Interviewer: The target is an ArsC family transcriptional regulator from Opitutaceae: MSLKLYTYAKCSTCRNAAKWLRARGIDFAEYPIRETPPSVAELRQMLAAYGGELRRIFNTSGMDYRAQGLAQKLPAMSEADALALLTQNGNLVRRPFLIGEQSGPSGGPARPVRLIGFKEPEWAAALSA

The starting binder is an antibody Fv: VH: EVQLQQSGAELVKPGASVKLSCTASGFTSTIPLLHWVKQRPEKGLEWIGRILRDRGKIKYDPKFQDKATITADTSSNTAYLQLSSLTSEDTAVYYCAGQEEEALGYWGQGTTLTVSS VL: DIQMTQSPASLSASVGETVTITCRASGNIDDDLAWYQQKQGKSPQLLVYNADILADGVPSRFSGSGSGTQYSLKINSLQPEDFGSYYCQHYFIFPRTFGGGTKLEIK

Backbone model:
Amino acid sequence: MSLKLYTYAKCSTCRNAAKWLRARGIDFAEYPIRETPPSVAELRQMLAAYGGELRRIFNTSGMDYRAQGLAQKLPAMSEADALALLTQNGNLVRRPFLIGEQSGPSGGPARPVRLIGFKEPEWAAALSA
Amino acid sequence: EVQLQQSGAELVKPGASVKLSCTASGFTSTIPLLHWVKQRPEKGLEWIGRILRDRGKIKYDPKFQDKATITADTSSNTAYLQLSSLTSEDTAVYYCAGQEEEALGYWGQGTTLTVSS
Amino acid sequence: DIQMTQSPASLSASVGETVTITCRASGNIDDDLAWYQQKQGKSPQLLVYNADILADGVPSRFSGSGSGTQYSLKINSLQPEDFGSYYCQHYFIFPRTFGGGTKLEIK
């Protein structure tokens, strides 16, 4: 099992997601999102899981997002440039950000996990203990 | 819980090098960021640096970047601190610490290094 | 680099007293501040992170406060086990500098 949870310590939703995972015995490695943002490959995988919509993986409510005018800039920005921004500034990445693979039930093949933002019903449907 | 087990005390001569180790065990999740901290009685705690173990990315305090080399072996869950060109200034207790909530939430027991001429 | 100035360097107090230890950062650290306790002969232990959040298992008589460049650790109703050294550390930018420490001794 190789799940990574990217979080921010000042984000209560991130702390709630981590507690939720632990209560269900789901193993993960916790990464501080500002210091260690997701890689370009991880960001691309998450973007694909959310229909290629860049705003879905950006922290659109954050000060850095608003200060850079990204709501206006993203529609004309290439995917490569947008992902580069996210790797350079983890405050721009929507969190909690859960990515990796989970072993299948009854020892079946590993399956991908691509979850961003903590929504308990969505996470419950996607994850197994 | 994460247990950080550090290598034993070292007595070394000036000019030598030493490699200290820190092995993570416990909890089912790994701690990706390990830090090294130096403590001399008169100087308190000094941050040496940290390593992002699975990617090998390292940050040092500039004061230590010519003295210390931080490495990790992910297959053994072990991080290392190598100290070169040892002097009496390097006599200290060295801690490894695991990052949680961006602070140092888990600490090893410390390794005493004595550099004696 | 951001330097942390911790005061006082030493403090004597009696069991039952309330004490406050302060840290001043040379620049804004945006609440990226931790407090550690170190008892003699032991490893440090995290008490507070994010300036005011208690680590798991830390008694409620400890509290952190502050913002910007000024931060404090308050210990209400001192217990015998609270004596030792206390350190602040910022983690806003690298290097993650510690304060000089405060030795809290029994009076």

Which part of the target are we looking at?

Designer: The site covers T7 to K10, the helical residue R15, and a stretch of strand and loop from D27 to T36. Binder residues carry HC for the heavy chain or LC for the light, numbered sequentially along each chain, and all others belong to the target. Every structure and change in binding here comes from computation, not measurement.

Interviewer: What does HC S29K do in CDR-H1?

Designer: It ranks worse. A small hydroxyl side chain becomes long and positive, but neither the start nor the mutant can be placed reliably on the target, so contacts offer no explanation. The start remains the working design, against which mutants are compared.

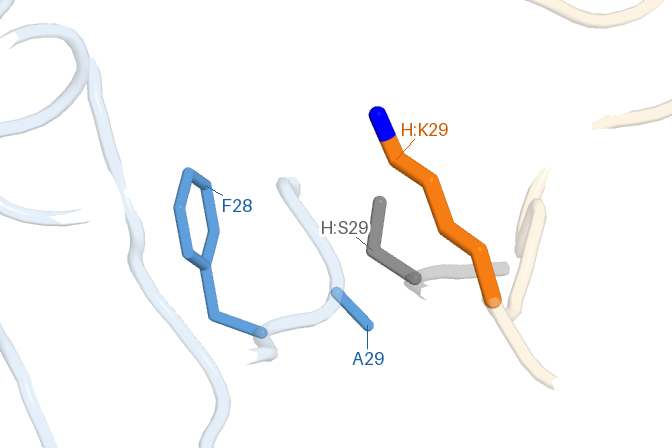
HC S29K beside target F28 and A29, with the old side chain gray, the new one orange and target residues blue. Each close-up shows one of several predicted models, with close polar atoms joined by dashes; the discussion ignores those that don't recur across predictions.

Interviewer: And HC L33E, in the same loop?

Designer: That is predicted to be harmful, so leucine stays. The mutation exchanges a hydrophobic side chain for an acid, and how the antibody sits is still uncertain.

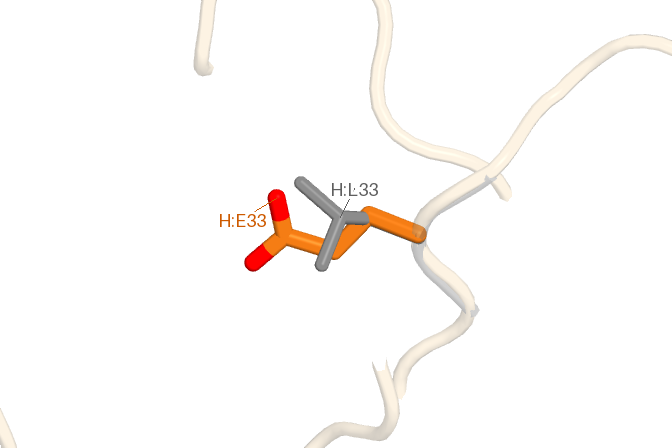
HC L33E, with the old binder laid onto the new pose and no target residue near enough to draw.

Interviewer: What about HC E101Q in CDR-H3?

Designer: Predicted binding is improved, and this becomes the working design. A well-defined complex appears, in which HC Q101 hydrogen-bonds to target T7 and E30 and rests against A9. Glutamate would probably repel E30 from that position, whereas glutamine has the same reach, carries no charge and can donate hydrogen bonds.

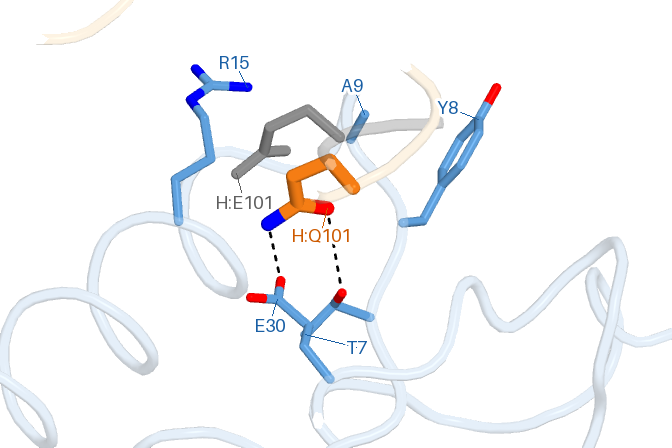
HC E101Q with target T7, Y8, A9, R15 and E30.

Interviewer: How does HC D54E/R55K fare together with LC N50G/I93K?

Designer: It gives a predicted gain, and all four mutations are carried forward. In CDR-H2, HC D54 has a salt bridge to target K4 and both hydrogen-bonds to and packs against Y31, while HC E54 only grazes Y31. HC R55 bonds to Y6, the P37 backbone and E42, but lies near the like charge of K4. HC K55 holds no lasting contact.

In CDR-L2, the packing of LC N50 against target K10 gives way to a backbone hydrogen bond from LC G50. The salt bridge partner of K10 becomes LC D31 in place of LC D30 and LC D32, and HC E102 settles against Y8. LC position 93 in CDR-L3 has no stable contact either way. A better fit around K10 may outweigh the CDR-H2 losses, but no single mutation can take the credit.

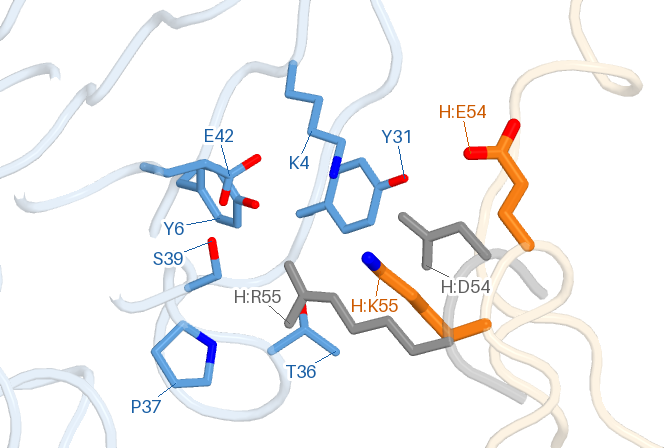
HC D54E/R55K with target K4, Y6, Y31, P37 and E42.

Interviewer: What happens with HC P32N plus LC Y49K/D52E/I53V?

Designer: It ranks far worse and is dropped. In the working design, HC P32 lies against target E30 and Y31, the framework residue LC Y49 against A9, and LC I53 against K10, which LC D52 just brushes. The mutant has no dependable placement. Losing proline's rigidity or bringing a lysine near K10 could each hurt, but the effects cannot be separated.

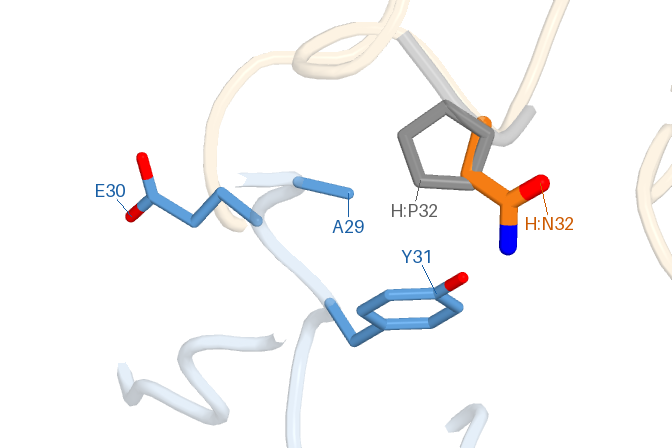
HC P32N with target A29, E30 and Y31.

Interviewer: And LC D32M in CDR-L1?

Designer: Predicted affinity decreases, so aspartate stays. LC D32 forms a salt bridge with target R34, whereas methionine only leans on it. Nonpolar contact seems a poor substitute for that charge pair.

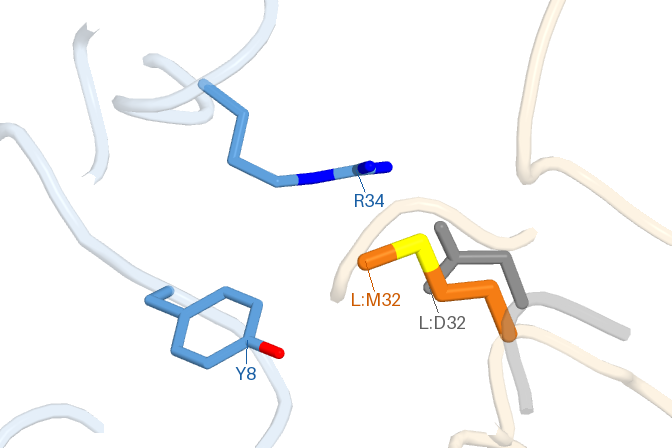
LC D32M with target Y8 and R34.

Interviewer: What does HC E102D do in CDR-H3?

Designer: It is predicted to be harmless, but brings no advantage, and glutamate stays. Both acids form a salt bridge with target R34. Aspartate trades packing against Y8 for packing against A9 and a hydrogen bond to its backbone. Meanwhile HC Q101 loses its packing with A9, and LC D31 gains some with K10. With the charge preserved, these exchanges appear to cancel.

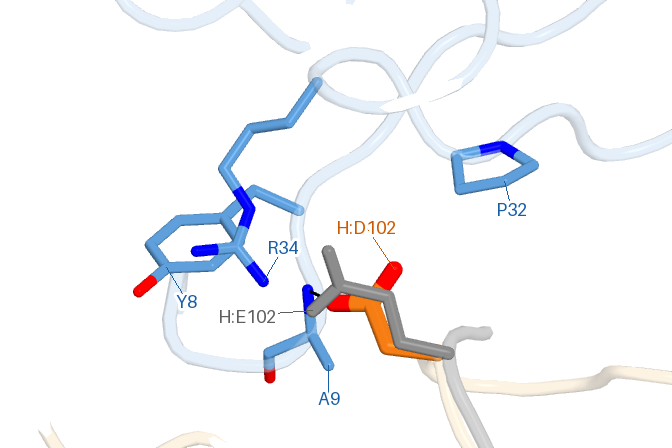
HC E102D with target Y8, A9, P32 and R34.

Interviewer: And HC E102Y at the same position?

Designer: That is a large predicted loss and is not kept. Tyrosine hydrogen-bonds to the target T7 backbone and touches T7, Y8, A9 and P32, but gives up the R34 salt bridge. The antibody shifts, gaining contacts such as a salt bridge from HC E100 to R22, while the HC Q99 hydrogen bond to E35 and the LC D31 bridge to K10 break. Broad aromatic contact apparently cannot replace a well-placed acid.

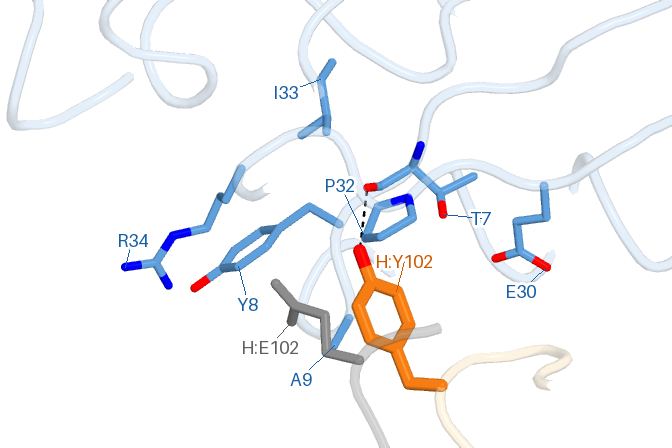
HC E102Y with target T7, Y8, A9, P32 and R34.

Interviewer: How about HC A103G with LC D32E?

Designer: Predicted binding is sharply reduced, and both are discarded. HC position 103 has no persistent contact before or after, and LC E32 still pairs with target R34. HC E102 loses its packing against Y8, which hardly explains so large a drop. Glycine might loosen CDR-H3.

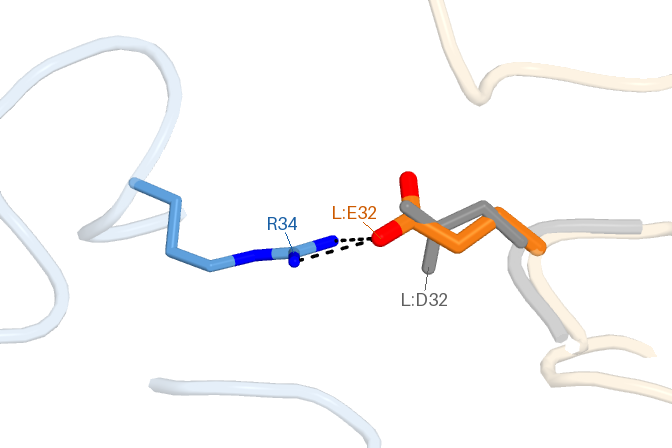
LC D32E, from the mutant that also carries HC A103G, with target R34.

Interviewer: What comes of HC L33D/L52S with LC D52N/Y91W?

Designer: It is predicted to be very harmful, leaving the working design as it is. Beforehand, HC L33 rests on target P32, and HC L52 on Y31 and T36, while LC D52 and LC Y91 only skim K10 and R34 respectively. Afterwards, no clear binding arrangement remains. Making both leucines polar plausibly removes a hydrophobic patch, although the LC mutations may contribute.

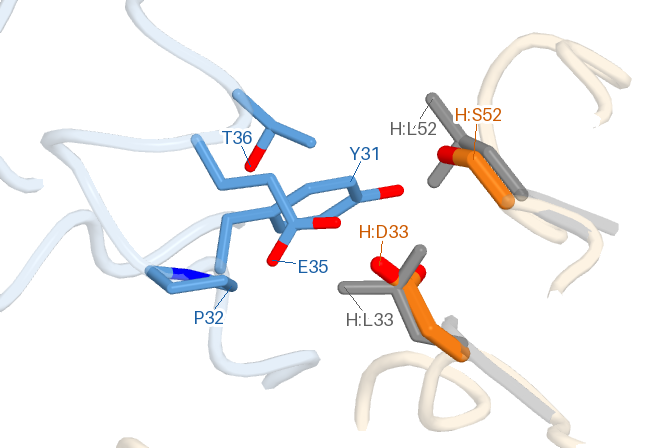
HC L33D/L52S, laid onto the earlier design's pose, with target Y31, P32, E35 and T36.

Interviewer: And HC Q99E with LC F94R?

Designer: The pair ranks worse and is set aside. Both positions face target E35. LC R94 turns a packing contact into a salt bridge, but HC E99 replaces a hydrogen bond with a nearby like charge. HC E102 also moves its packing from Y8 to target P32, and K10 switches from LC D31 to LC D32. Repulsion may outweigh the new bridge, though neither mutation is seen alone.

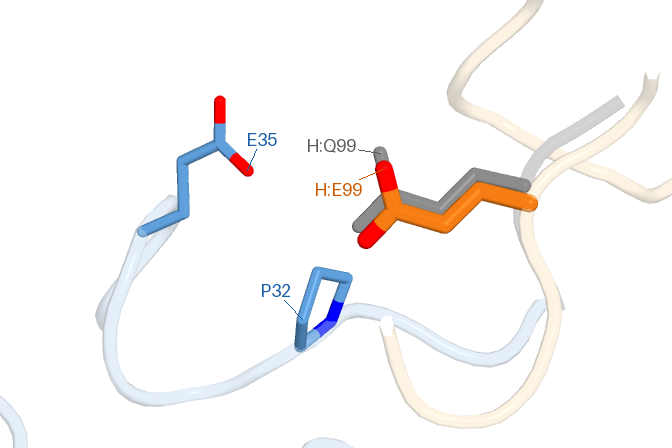
HC Q99E with target P32 and E35.

Interviewer: What does HC E100Y do alongside LC Y91S?

Designer: Predicted affinity increases, and both join the working design. HC E100 has no stable contact, and the tyrosine only grazes target R22 and E30. LC S91 gives up a faint contact with R34. The clearer changes are nearby: HC Q101 and HC E102 gain hydrogen bonds to the A9 backbone, and LC I53 packs against A9, although LC F94 leaves E35. The benefit may be indirect, through loop positioning or less negative charge near E30.

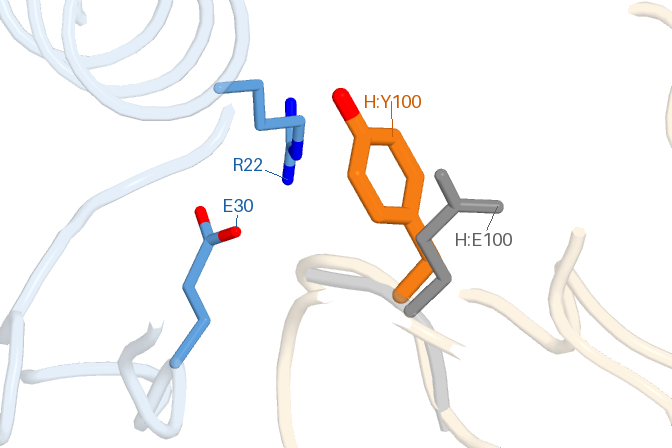
HC E100Y with target R22 and E30.

Interviewer: How does HC T30F fare in CDR-H1?

Designer: It is predicted to be helpful and is carried forward. Threonine scarcely reaches target A29, whereas phenylalanine lies against both D27 and A29. The larger ring probably covers surface that the small alanine side chain leaves accessible.

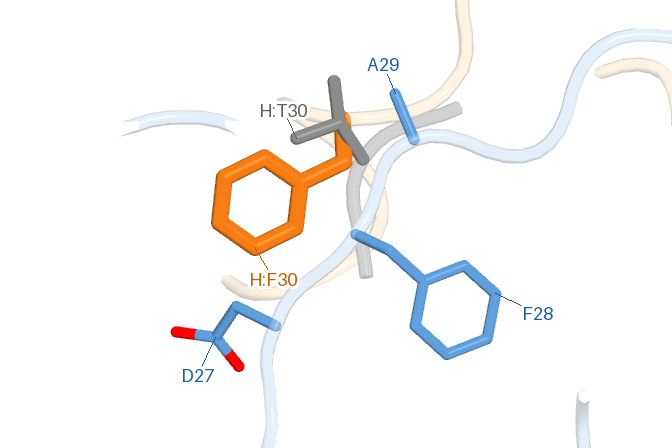
HC T30F with target D27, F28 and A29.

Interviewer: And LC G50Y in CDR-L2?

Designer: That ranks far worse, so glycine stays. Tyrosine hydrogen-bonds to target Y8 and packs against K10, but the backbone hydrogen bond to K10 disappears, as does the packing of HC E102 against Y8. I infer that a bulky side chain obstructs the close approach glycine allows.

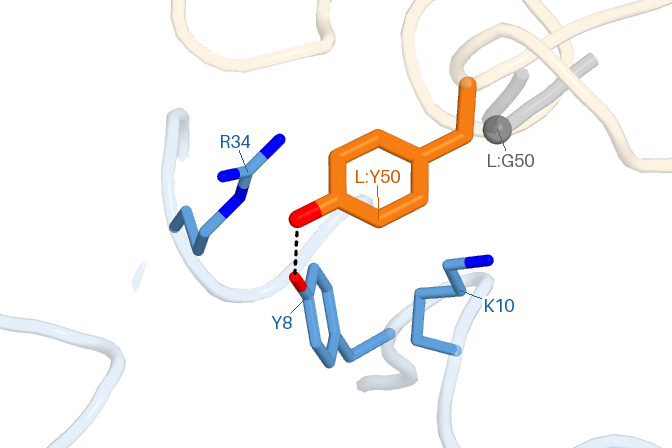
LC G50Y with target Y8, K10 and R34.

Interviewer: What about LC D32E by itself?

Designer: It gives a predicted loss and is not adopted. Its own salt bridge to target R34 survives, and HC F30 picks up contact with M1, but HC E102 loses its bridge to R34. The extra methylene may disturb how the acids share that arginine. This suggests the mutation also contributes to the loss seen with HC A103G, though the working design differs.

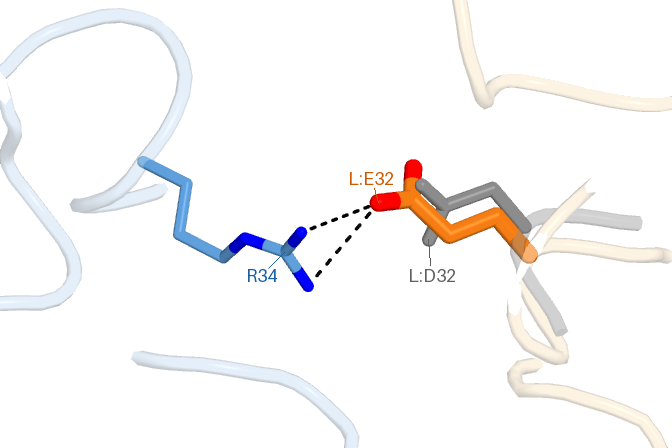
LC D32E with target R34.

Interviewer: What happens with HC R50Q/Y100L/E102R plus LC G50K?

Designer: Predicted affinity decreases steeply, and none is kept. In the working design, HC R50 pairs with target E35, HC E102 engages R34 and Y8, LC G50 bonds to K10, and HC Y100 brushes E30. The mutant cannot be positioned with confidence. Removing salt bridges while placing positive charges near R34 and K10 is a likely cause.

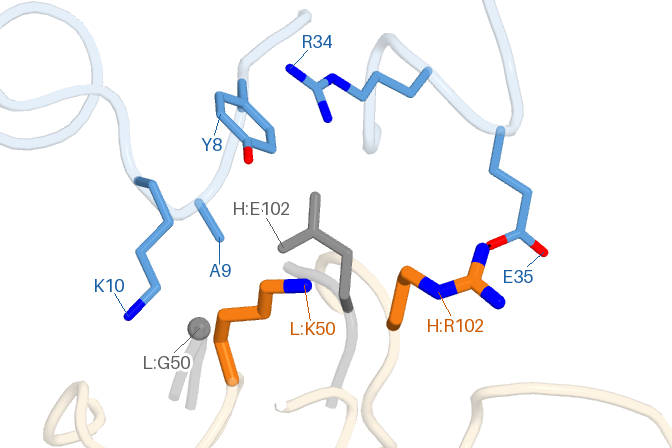
HC E102R and LC G50K with target Y8, A9, K10, R34 and E35.

Interviewer: And HC F30M/R50A with LC Y49W/I53V?

Designer: Predicted binding is greatly reduced, so this mutant is dropped. Its placement is unresolved. The mutations remove the HC R50 charge that pairs with target E35 and alter the side chains covering D27, A29, A9 and K10. Both mutants lacking HC R50 fare badly, but so do both carrying LC I53V, and neither change is isolated.

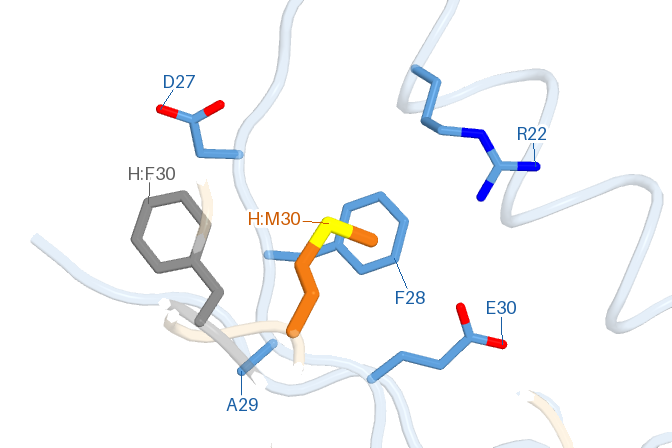
HC F30M, laid onto the earlier design's pose, with target R22, D27, F28, A29 and E30.

Interviewer: Which design comes out best overall?

Designer: The one carrying HC T30F/D54E/R55K/E100Y/E101Q and LC N50G/Y91S/I93K. It ranks far better than the start and has a confidently predicted interface.

Its sequence is: VH: EVQLQQSGAELVKPGASVKLSCTASGFTSFIPLLHWVKQRPEKGLEWIGRILREKGKIKYDPKFQDKATITADTSSNTAYLQLSSLTSEDTAVYYCAGQYQEALGYWGQGTTLTVSS VL: DIQMTQSPASLSASVGETVTITCRASGNIDDDLAWYQQKQGKSPQLLVYGADILADGVPSRFSGSGSGTQYSLKINSLQPEDFGSYYCQHSFKFPRTFGGGTKLEIK

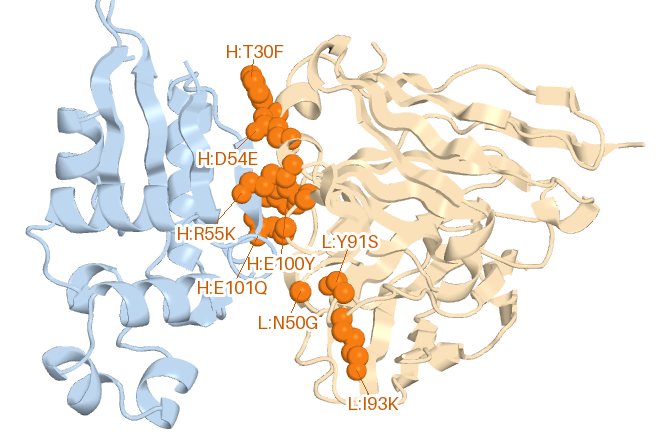
The final complex, with the target pale blue, the binder pale orange and side chains that differ from the start as orange spheres.

Interviewer: So what does this target want from a binder?

Designer: The predictions favor matching the adjacent, opposite charges of target R34 and E35. R34 takes aspartate at LC 32 and either acid at HC 102. E35 takes HC R50 and LC R96, plus the neutral amide of HC Q99. Another amide, HC Q101, links E30 with the A9 backbone. At K10, they favor tiny LC G50 for its backbone hydrogen bond, with LC D52 supplying a salt bridge.

Nonpolar packing surrounds these bonds: HC F30 on target D27 and A29, HC P32 on E30 and Y31, HC L33 on target P32, HC L52 on T36, and LC Y49 and LC I53 on A9. The predictions argue against an acid at HC 101 and probably HC 99, tyrosine at HC 102 or LC 50, and a longer side chain at LC 32. Less directly, they discourage polar replacements for the packing residues and positive charges facing K10 or R34.